The target was a YchJ-like middle NTF2-like domain-containing protein from Fusobacterium: MSNPKTALELMKARYEAYTKGNIEFIKNTHDPKTAKGIDWKEAEEWSKNSKWLGLEIVETIAGTQFDKEGIVEFKARYVDLISGEEVVHHERSYFVKKGRHWYYKGWLPIK

The starting binder was a nanobody (VHH) of 113 residues: QVQLVESGGGLVQPGRSLRLSCAASGYTSRINIMAWYRQAPGKQRELVASINRPGLAQYADSVKGRFTISRDNGKNTVYLQMNSLKPEDTAVYYCNVNDDEYWGQGTQVTVSS

This is the structural model for those sequences.
Amino acid sequence: MSNPKTALELMKARYEAYTKGNIEFIKNTHDPKTAKGIDWKEAEEWSKNSKWLGLEIVETIAGTQFDKEGIVEFKARYVDLISGEEVVHHERSYFVKKGRHWYYKGWLPIK
Amino acid sequence: QVQLVESGGGLVQPGRSLRLSCAASGYTSRINIMAWYRQAPGKQRELVASINRPGLAQYADSVKGRFTISRDNGKNTVYLQMNSLKPEDTAVYYCNVNDDEYWGQGTQVTVSS
Repeated sequence: MSNPKTALELMKARYEAYTKGNIEFIKNTHDPKTAKGIDWKEAEEWSKNSKWLGLEIVETIAGTQFDKEGIVEFKARYVDLISGEEVVHHERSYFVKKGRHWYYKGWLPIK
Repeated sequence: QVQLVESGGGLVQPGRSLRLSCAASGYTSRINIMAWYRQAPGKQRELVASINRPGLAQYADSVKGRFTISRDNGKNTVYLQMNSLKPEDTAVYYCNVNDDEYWGQGTQVTVSS
């Protein structure tokens, strides 16, 4: 999938990228205004040191092909290969559309 | 399961700096997001700053440009560098992980002339 048309499609594509260690896709789909200071080596290590078990979409708010922003709440399950513990990454992600492309911008409090 | 210990608070004059630390222990592999909250007397607890595992930081508007959150994943520790402190920053500062019900004891920051 070369260009996600919705926030949900982008969220799923970014999850898949993490499962494959494709950090280039993660960088390219991050809003540059919020990407400063990110430790991309840490992101890569997290991706590689995790056995990804699946993605559950909890909620979507807006983020359609006709919107300019959207929220996707999800749970991504993985085993931390260093500790052997199963972990749930629960996030309420905020996405923005700039031109024809969606970008991850940050997260919001879980409610 | 996760134990949180805040430190670094104190009494300082306006314009000065403080650095808070919060060390996490226990089942720390489950920590994805680390955050600082603060609560002034008579007010609700509010988010000050948060940081995710790769280091993406988010700030309340009232502290942007003055406070910096950072983390050391090897030590499971989050820091809050507070520069250009103002009297309105006076509060108890709390560490939190994964935005859950589990809180540290807090550390008092008082900014007064």

The site combined helix residues of the target (E42, A43, W46), strand residues (including Y78, D80, E85, H89, Y104 and W107) and loop residues (including T34, I38, D39, S83, P109 and I110). Numbering runs sequentially along each chain and follows no antibody scheme. All structures and effects on binding described here were computed, and none was measured.

At the start, the binder's I33 in CDR1 and S50, N52, L56 and Q58 in CDR2 gathered around target W107. Binder R53 formed a salt bridge with target E42, N32 hydrogen-bonded to target H89, and D99 in CDR3 bonded to the backbone of target I110. Each candidate was made from the best design so far, the baseline, and compared with it.

The first candidate was N32→I/P54→L, and its predicted effect was positive. In CDR1, I32 stayed against target H89 but gave up the hydrogen bond. In CDR2, L54 kept proline's backbone bond to target D39 and added contact with E42 and A43 on the helix. New hydrogen bonds also joined binder T28 to target E85 and binder R53 to target Y78. Better coverage of the helix may have helped, though the two edits were not tested apart. This became the baseline.

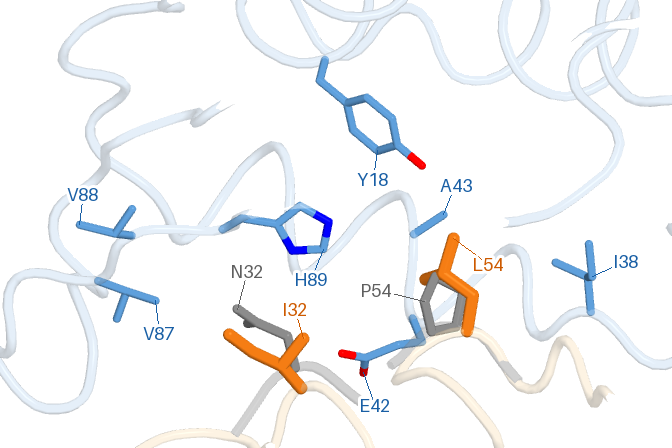
N32→I and P54→L near target I38, E42, A43 and H89, with old side chains gray, new ones orange and target residues blue. Throughout, dashed lines are the polar contacts of just the one model drawn; the text follows the consensus of the predictions, so the two can differ.

T28→P/N52→L had a negative predicted effect. Proline, lacking threonine's hydroxyl, lost the CDR1 hydrogen bond to target E85 and found no steady partner. The binder took a different pose, with L52 against target E69, whereas N52 had rested on W107. Either edit could have unsettled the original arrangement, and neither was kept.

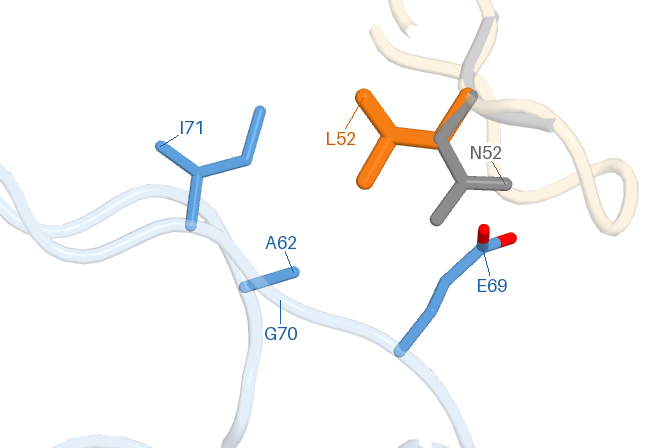
N52→L near target E69, G70 and I71, with the old binder laid onto the new pose.

For L56→I/Q58→S, the predicted effect was strongly negative. Binder L56 had nestled among target T34, Y104 and W107, while Q58 had lain against W107 and bonded to its backbone. The candidate could not be placed reliably, so its contacts were unknown. Isoleucine branches closer to the backbone than leucine and serine is shorter than glutamine, so both plausibly fitted this patch less well.

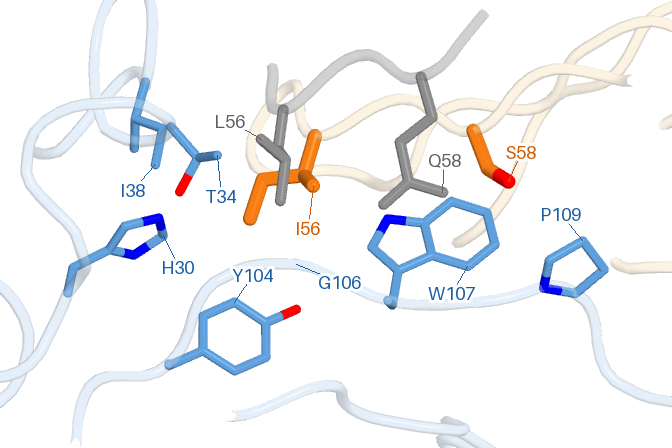
L56→I and Q58→S beside target T34, I38, Y104 and W107.

S50→G/N52→F gave a large negative predicted effect. Binder S50 had only grazed target W107, while N52 had sat against it. No dependable binding pose emerged. A phenyl ring at 52 may have been too bulky beside the tryptophan, but this pair could not separate that from the loss of the serine side chain.

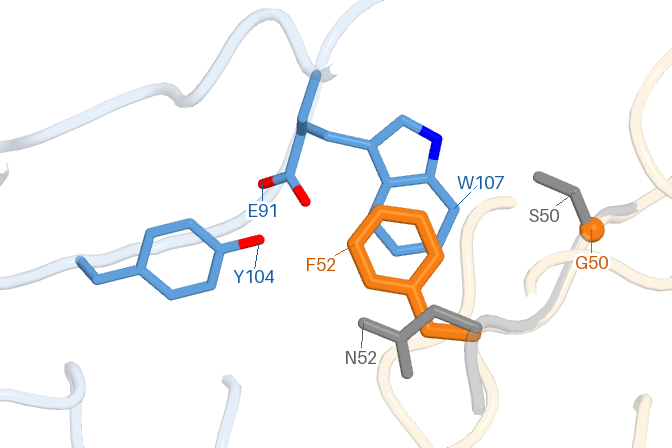
S50→G and N52→F laid onto the earlier pose, near target E91, Y104 and W107.

Next came N52→T/L54→P, with a strongly negative predicted effect. It replaced the residues lying against target W107 and the E42 and A43 patch, and left the binder's placement uncertain. Proline at 54 had supported a pose in the starting design, which cast suspicion on the branched threonine, although position 32 also differed in that comparison. The baseline stood.

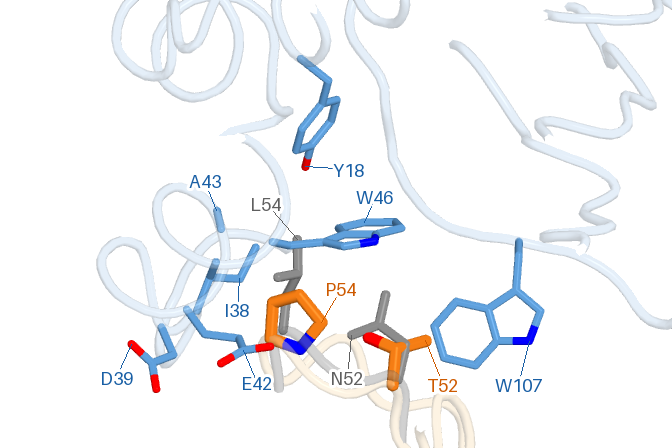
N52→T and L54→P overlaid on the earlier pose, with target D39, E42, A43 and W107.

The predicted effect of I32→N/I33→T was positive. Binder position 32 returned to asparagine and remained against target H89. Threonine at 33 settled onto target W107, which isoleucine had only brushed in the baseline. Small polar side chains may suit the edges of these rings better than two hydrophobic ones, though neither edit could be credited alone. Both were carried forward.

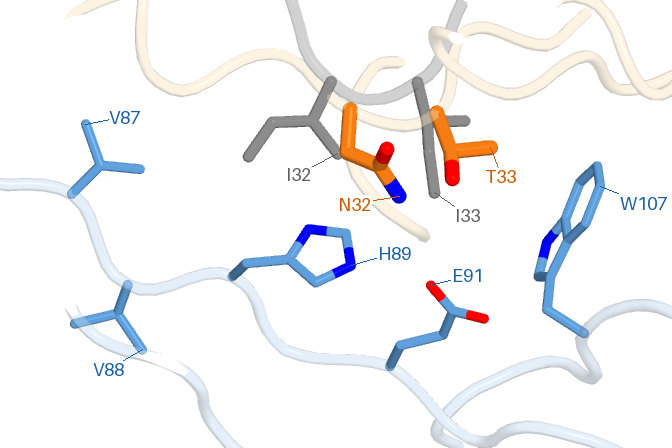
I32→N and I33→T facing target H89, E91 and W107.

With S50→G/L54→V, the predicted effect was positive. Glycine, like serine, made only glancing contact with target W107. Valine preserved the backbone bond to target D39 and the contacts with E42 and A43, and also met I38. Elsewhere, binder L47 in the framework gained contact with target P109, R53 with target E42, and L56 with target I38. The two smaller residues may together have let the surfaces sit closer. This became the baseline, and its tolerance of G50 pointed to F52 as the likelier problem in the earlier pair.

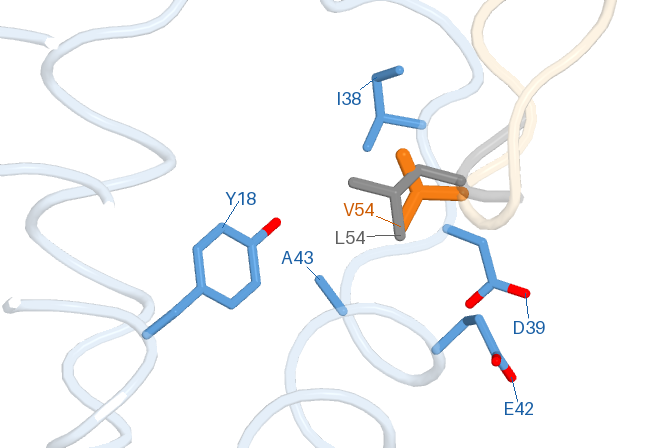
L54→V among target I38, D39, E42 and A43.

G50→P/R53→Y produced a strongly negative predicted effect. Binder R53 had lain along target E42 and W46, forming a salt bridge to E42 and a hydrogen bond to Y78. Tyrosine touched and hydrogen-bonded to E42 alone. Binder R30 picked up W46 and Y78 but lost its own salt bridge to E42, and binder S29 parted from target D80. P50 pressed more fully on target W107, yet the lost charge pairs, or proline's constraint on the backbone, probably mattered more.

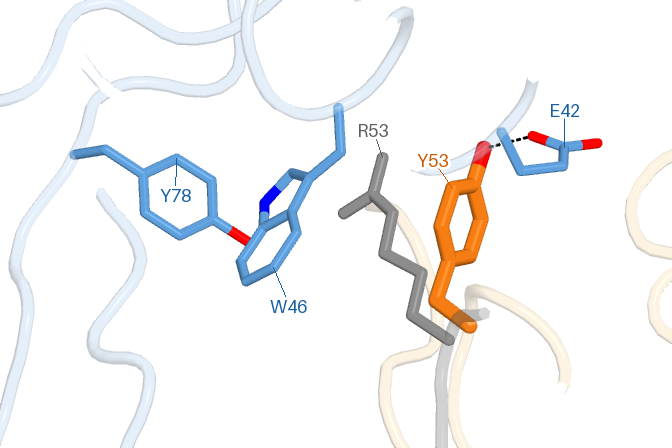
R53→Y next to target E42, W46 and Y78.

The candidate S29→N/I51→Q had a negative predicted effect. In CDR1, S29 had hydrogen-bonded to target D80, S83 and E85, whereas asparagine merely rested against D80. Binder position 51 hardly reached target W107 with either side chain. Binder L56 gained contact with target G106, and V54 lost its contact with target E42. The likeliest explanation was that a compact hydroxyl fitted this polar cluster better than an amide.

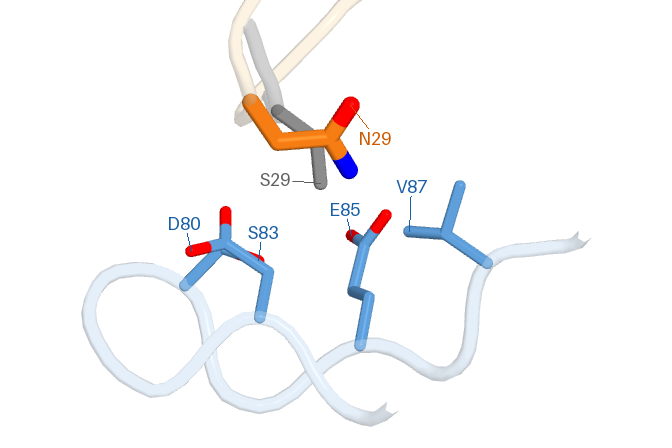
S29→N at target D80, S83 and E85.

For R53→D/Q58→W, the predicted effect was negative by a wide margin. Aspartate put a negative charge near target E42, turning an attraction into a probable repulsion. Tryptophan lay against target W107 and P109 but lacked glutamine's bond to the W107 backbone. The pose shifted, and binder S29 lost its bonds to target D80 and S83. The added aromatic surface apparently could not make up for these polar interactions.

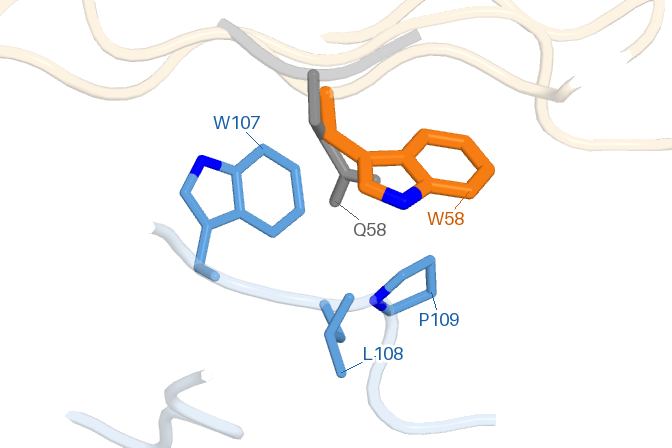
Q58→W alongside target W107, L108 and P109.

T33→S/L56→V came out with a negative predicted effect. Each edit removed a single carbon. S33 only skimmed target W107, where threonine had made firmer contact. V56 retained target I38 and W107, including a backbone hydrogen bond to the latter, but no longer reached T34 or Y104. The shorter side chains seemed to leave this region underfilled.

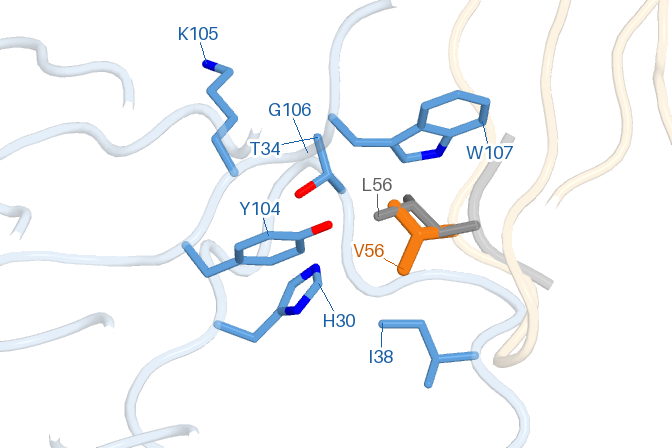
L56→V amid target T34, I38, Y104 and W107.

The predicted effect of G50→S/D99→N was negative. In CDR3, asparagine lay against target I110 just as aspartate had. Serine at 50 touched target W107 more than glycine did, but contacts disappeared between binder T33 and target W107, L47 and target P109, and L56 and target I38. Even a small side chain at 50 may have held the surfaces apart, although the loss of charge at 99 could also have contributed.

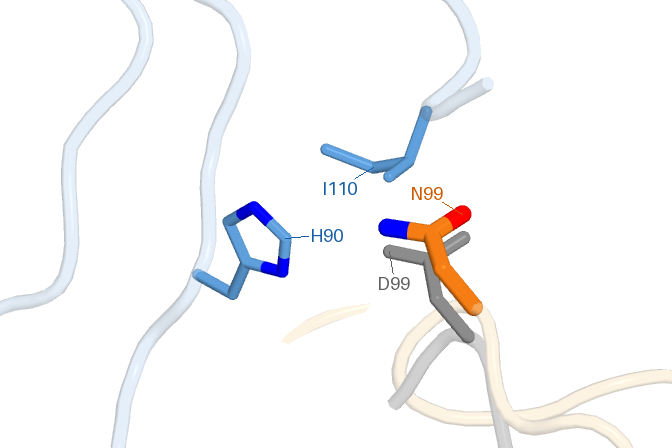
D99→N near target H90 and I110.

N32→W/N52→I gave a negative predicted effect. In this baseline, binder N32 touched target W46 and H89 and hydrogen-bonded to Y78 and H89. Tryptophan kept the packing without the bonds, while I52 stayed on target W107. New polar links appeared, including a salt bridge from binder R30 to target E45, but R53 lost target W46 and Y78, and S29 lost its bond to target D80. The large ring may have disturbed its neighbours.

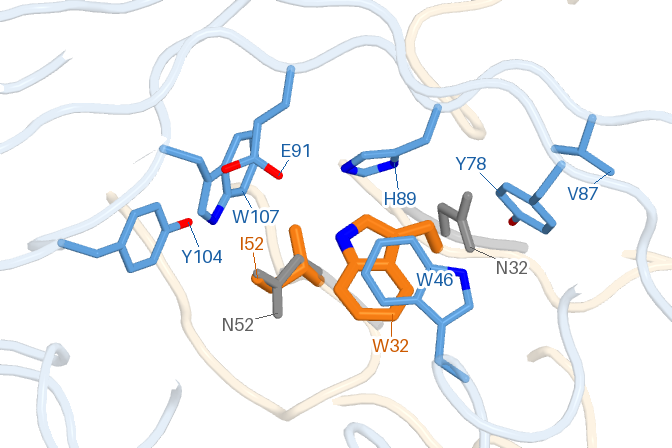
N32→W and N52→I with target W46, Y78, H89 and W107.

With N32→D/L56→P, the predicted effect was strongly negative. D32 held on to target H89 but lost W46 and Y78. P56 kept most of leucine's contacts, exchanging packing against target W107 for G106. Binder N52 gained a bond to target E91 and V54 reached target W46, while S29 lost its bonds to target D80 and S83, and R53 its bond to target Y78. An extra carboxylate facing an acidic site and a stiffened CDR2 were both plausible causes.

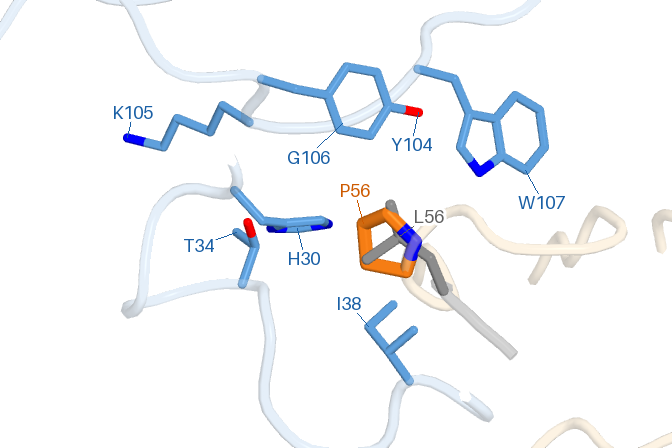
L56→P beside target T34, I38, Y104, G106 and W107.

T28→Y/V54→K had a large negative predicted effect. Binder T28 had bonded to target E85, and V54 had fitted among target I38, E42 and A43. Lysine might seem a natural partner for the nearby acids, but no trustworthy pose resulted. A long charged chain may have been unsuited to valine's niche, and tyrosine's share of the effect remained unknown.

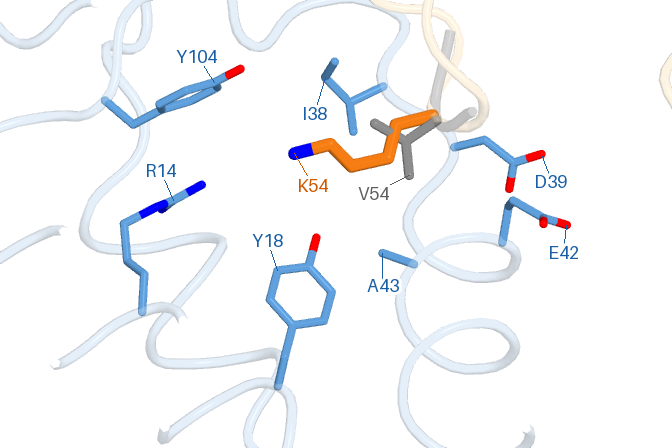
V54→K placed on the earlier pose, near target I38, D39, E42 and A43.

For V54→S/Q58→D, the predicted effect was strongly negative. The complex was too uncertain to read, leaving only the old contacts as a guide. Serine offered less nonpolar surface than valine for target I38 and A43. Aspartate, shorter than glutamine and charged, may have been unable to reproduce the bond to the backbone of target W107.

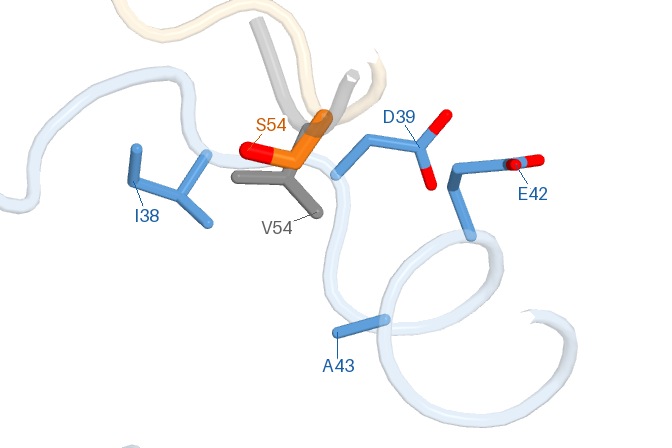
V54→S superimposed on the earlier pose, with target I38, D39, E42 and A43.

S29→Q/G50→D showed a strongly negative predicted effect. The binder found no convincing position on the target. Glutamine was probably too long to copy serine's bonds to target D80, S83 and E85, and aspartate introduced bulk and charge where glycine had lain just within reach of target W107.

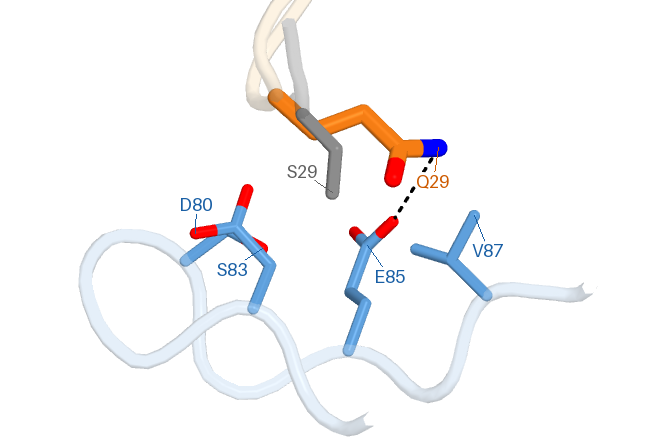
S29→Q facing target D80, S83, E85 and V87.

The predicted effect of V54→W/L56→I was large and negative. Both original residues had leaned on target I38, and the candidate yielded no reliable pose. Tryptophan may have overfilled the space beside the helix. Isoleucine at 56 had now appeared in two candidates that could not be placed, though never as the sole edit. The baseline was retained.

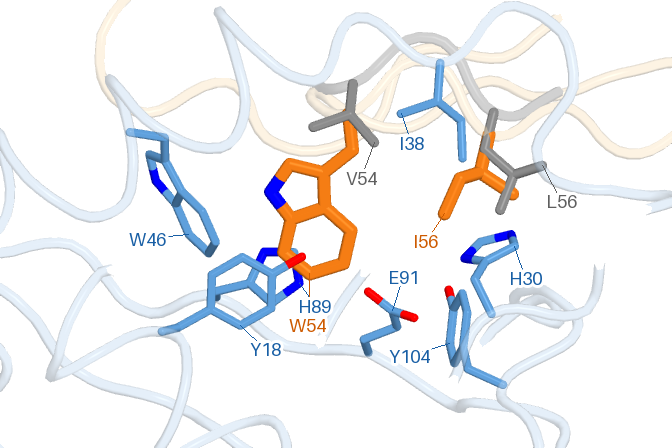
V54→W and L56→I near target Y18, I38, W46 and Y104.

The best design overall was the baseline reached with S50→G/L54→V. It differed from the start by I33→T/S50→G/P54→V, and the combined predicted effect was strongly positive, with a confidently modelled interface.

Its sequence was: QVQLVESGGGLVQPGRSLRLSCAASGYTSRINTMAWYRQAPGKQRELVAGINRVGLAQYADSVKGRFTISRDNGKNTVYLQMNSLKPEDTAVYYCNVNDDEYWGQGTQVTVSS

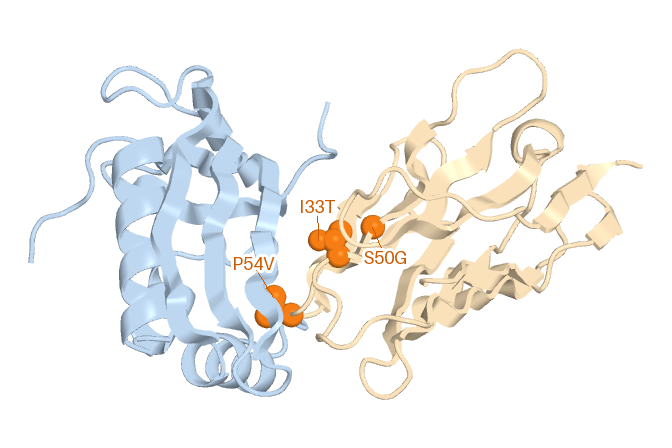
The whole final complex, with the target pale blue, the binder pale orange and side chains that differ from the start as orange spheres.

The predictions favored a binder that gripped this target mainly through CDR1 and CDR2. Around target W107, they preferred modest polar side chains at binder T33 and N52, glycine at 50, and Q58 to reach the backbone. Beside target I38, they favored aliphatic residues of matching size, a compact valine at 54 and a leucine at 56 long enough to meet target T34 and Y104. The polar part of the site was best served by binder R53 opposite target E42, N32 bonding to target Y78 and H89, and small hydroxyl residues at 28 and 29 for the target's D80, S83 and E85 cluster.

Because the edits came in pairs, these preferences for individual positions remained inferences. Taken together, the predictions argued against large aromatics in place of the small contact residues, new acidic side chains facing the site, proline at 28, 50 or 56, shortening or rebranching L56, and giving up the charge of R53.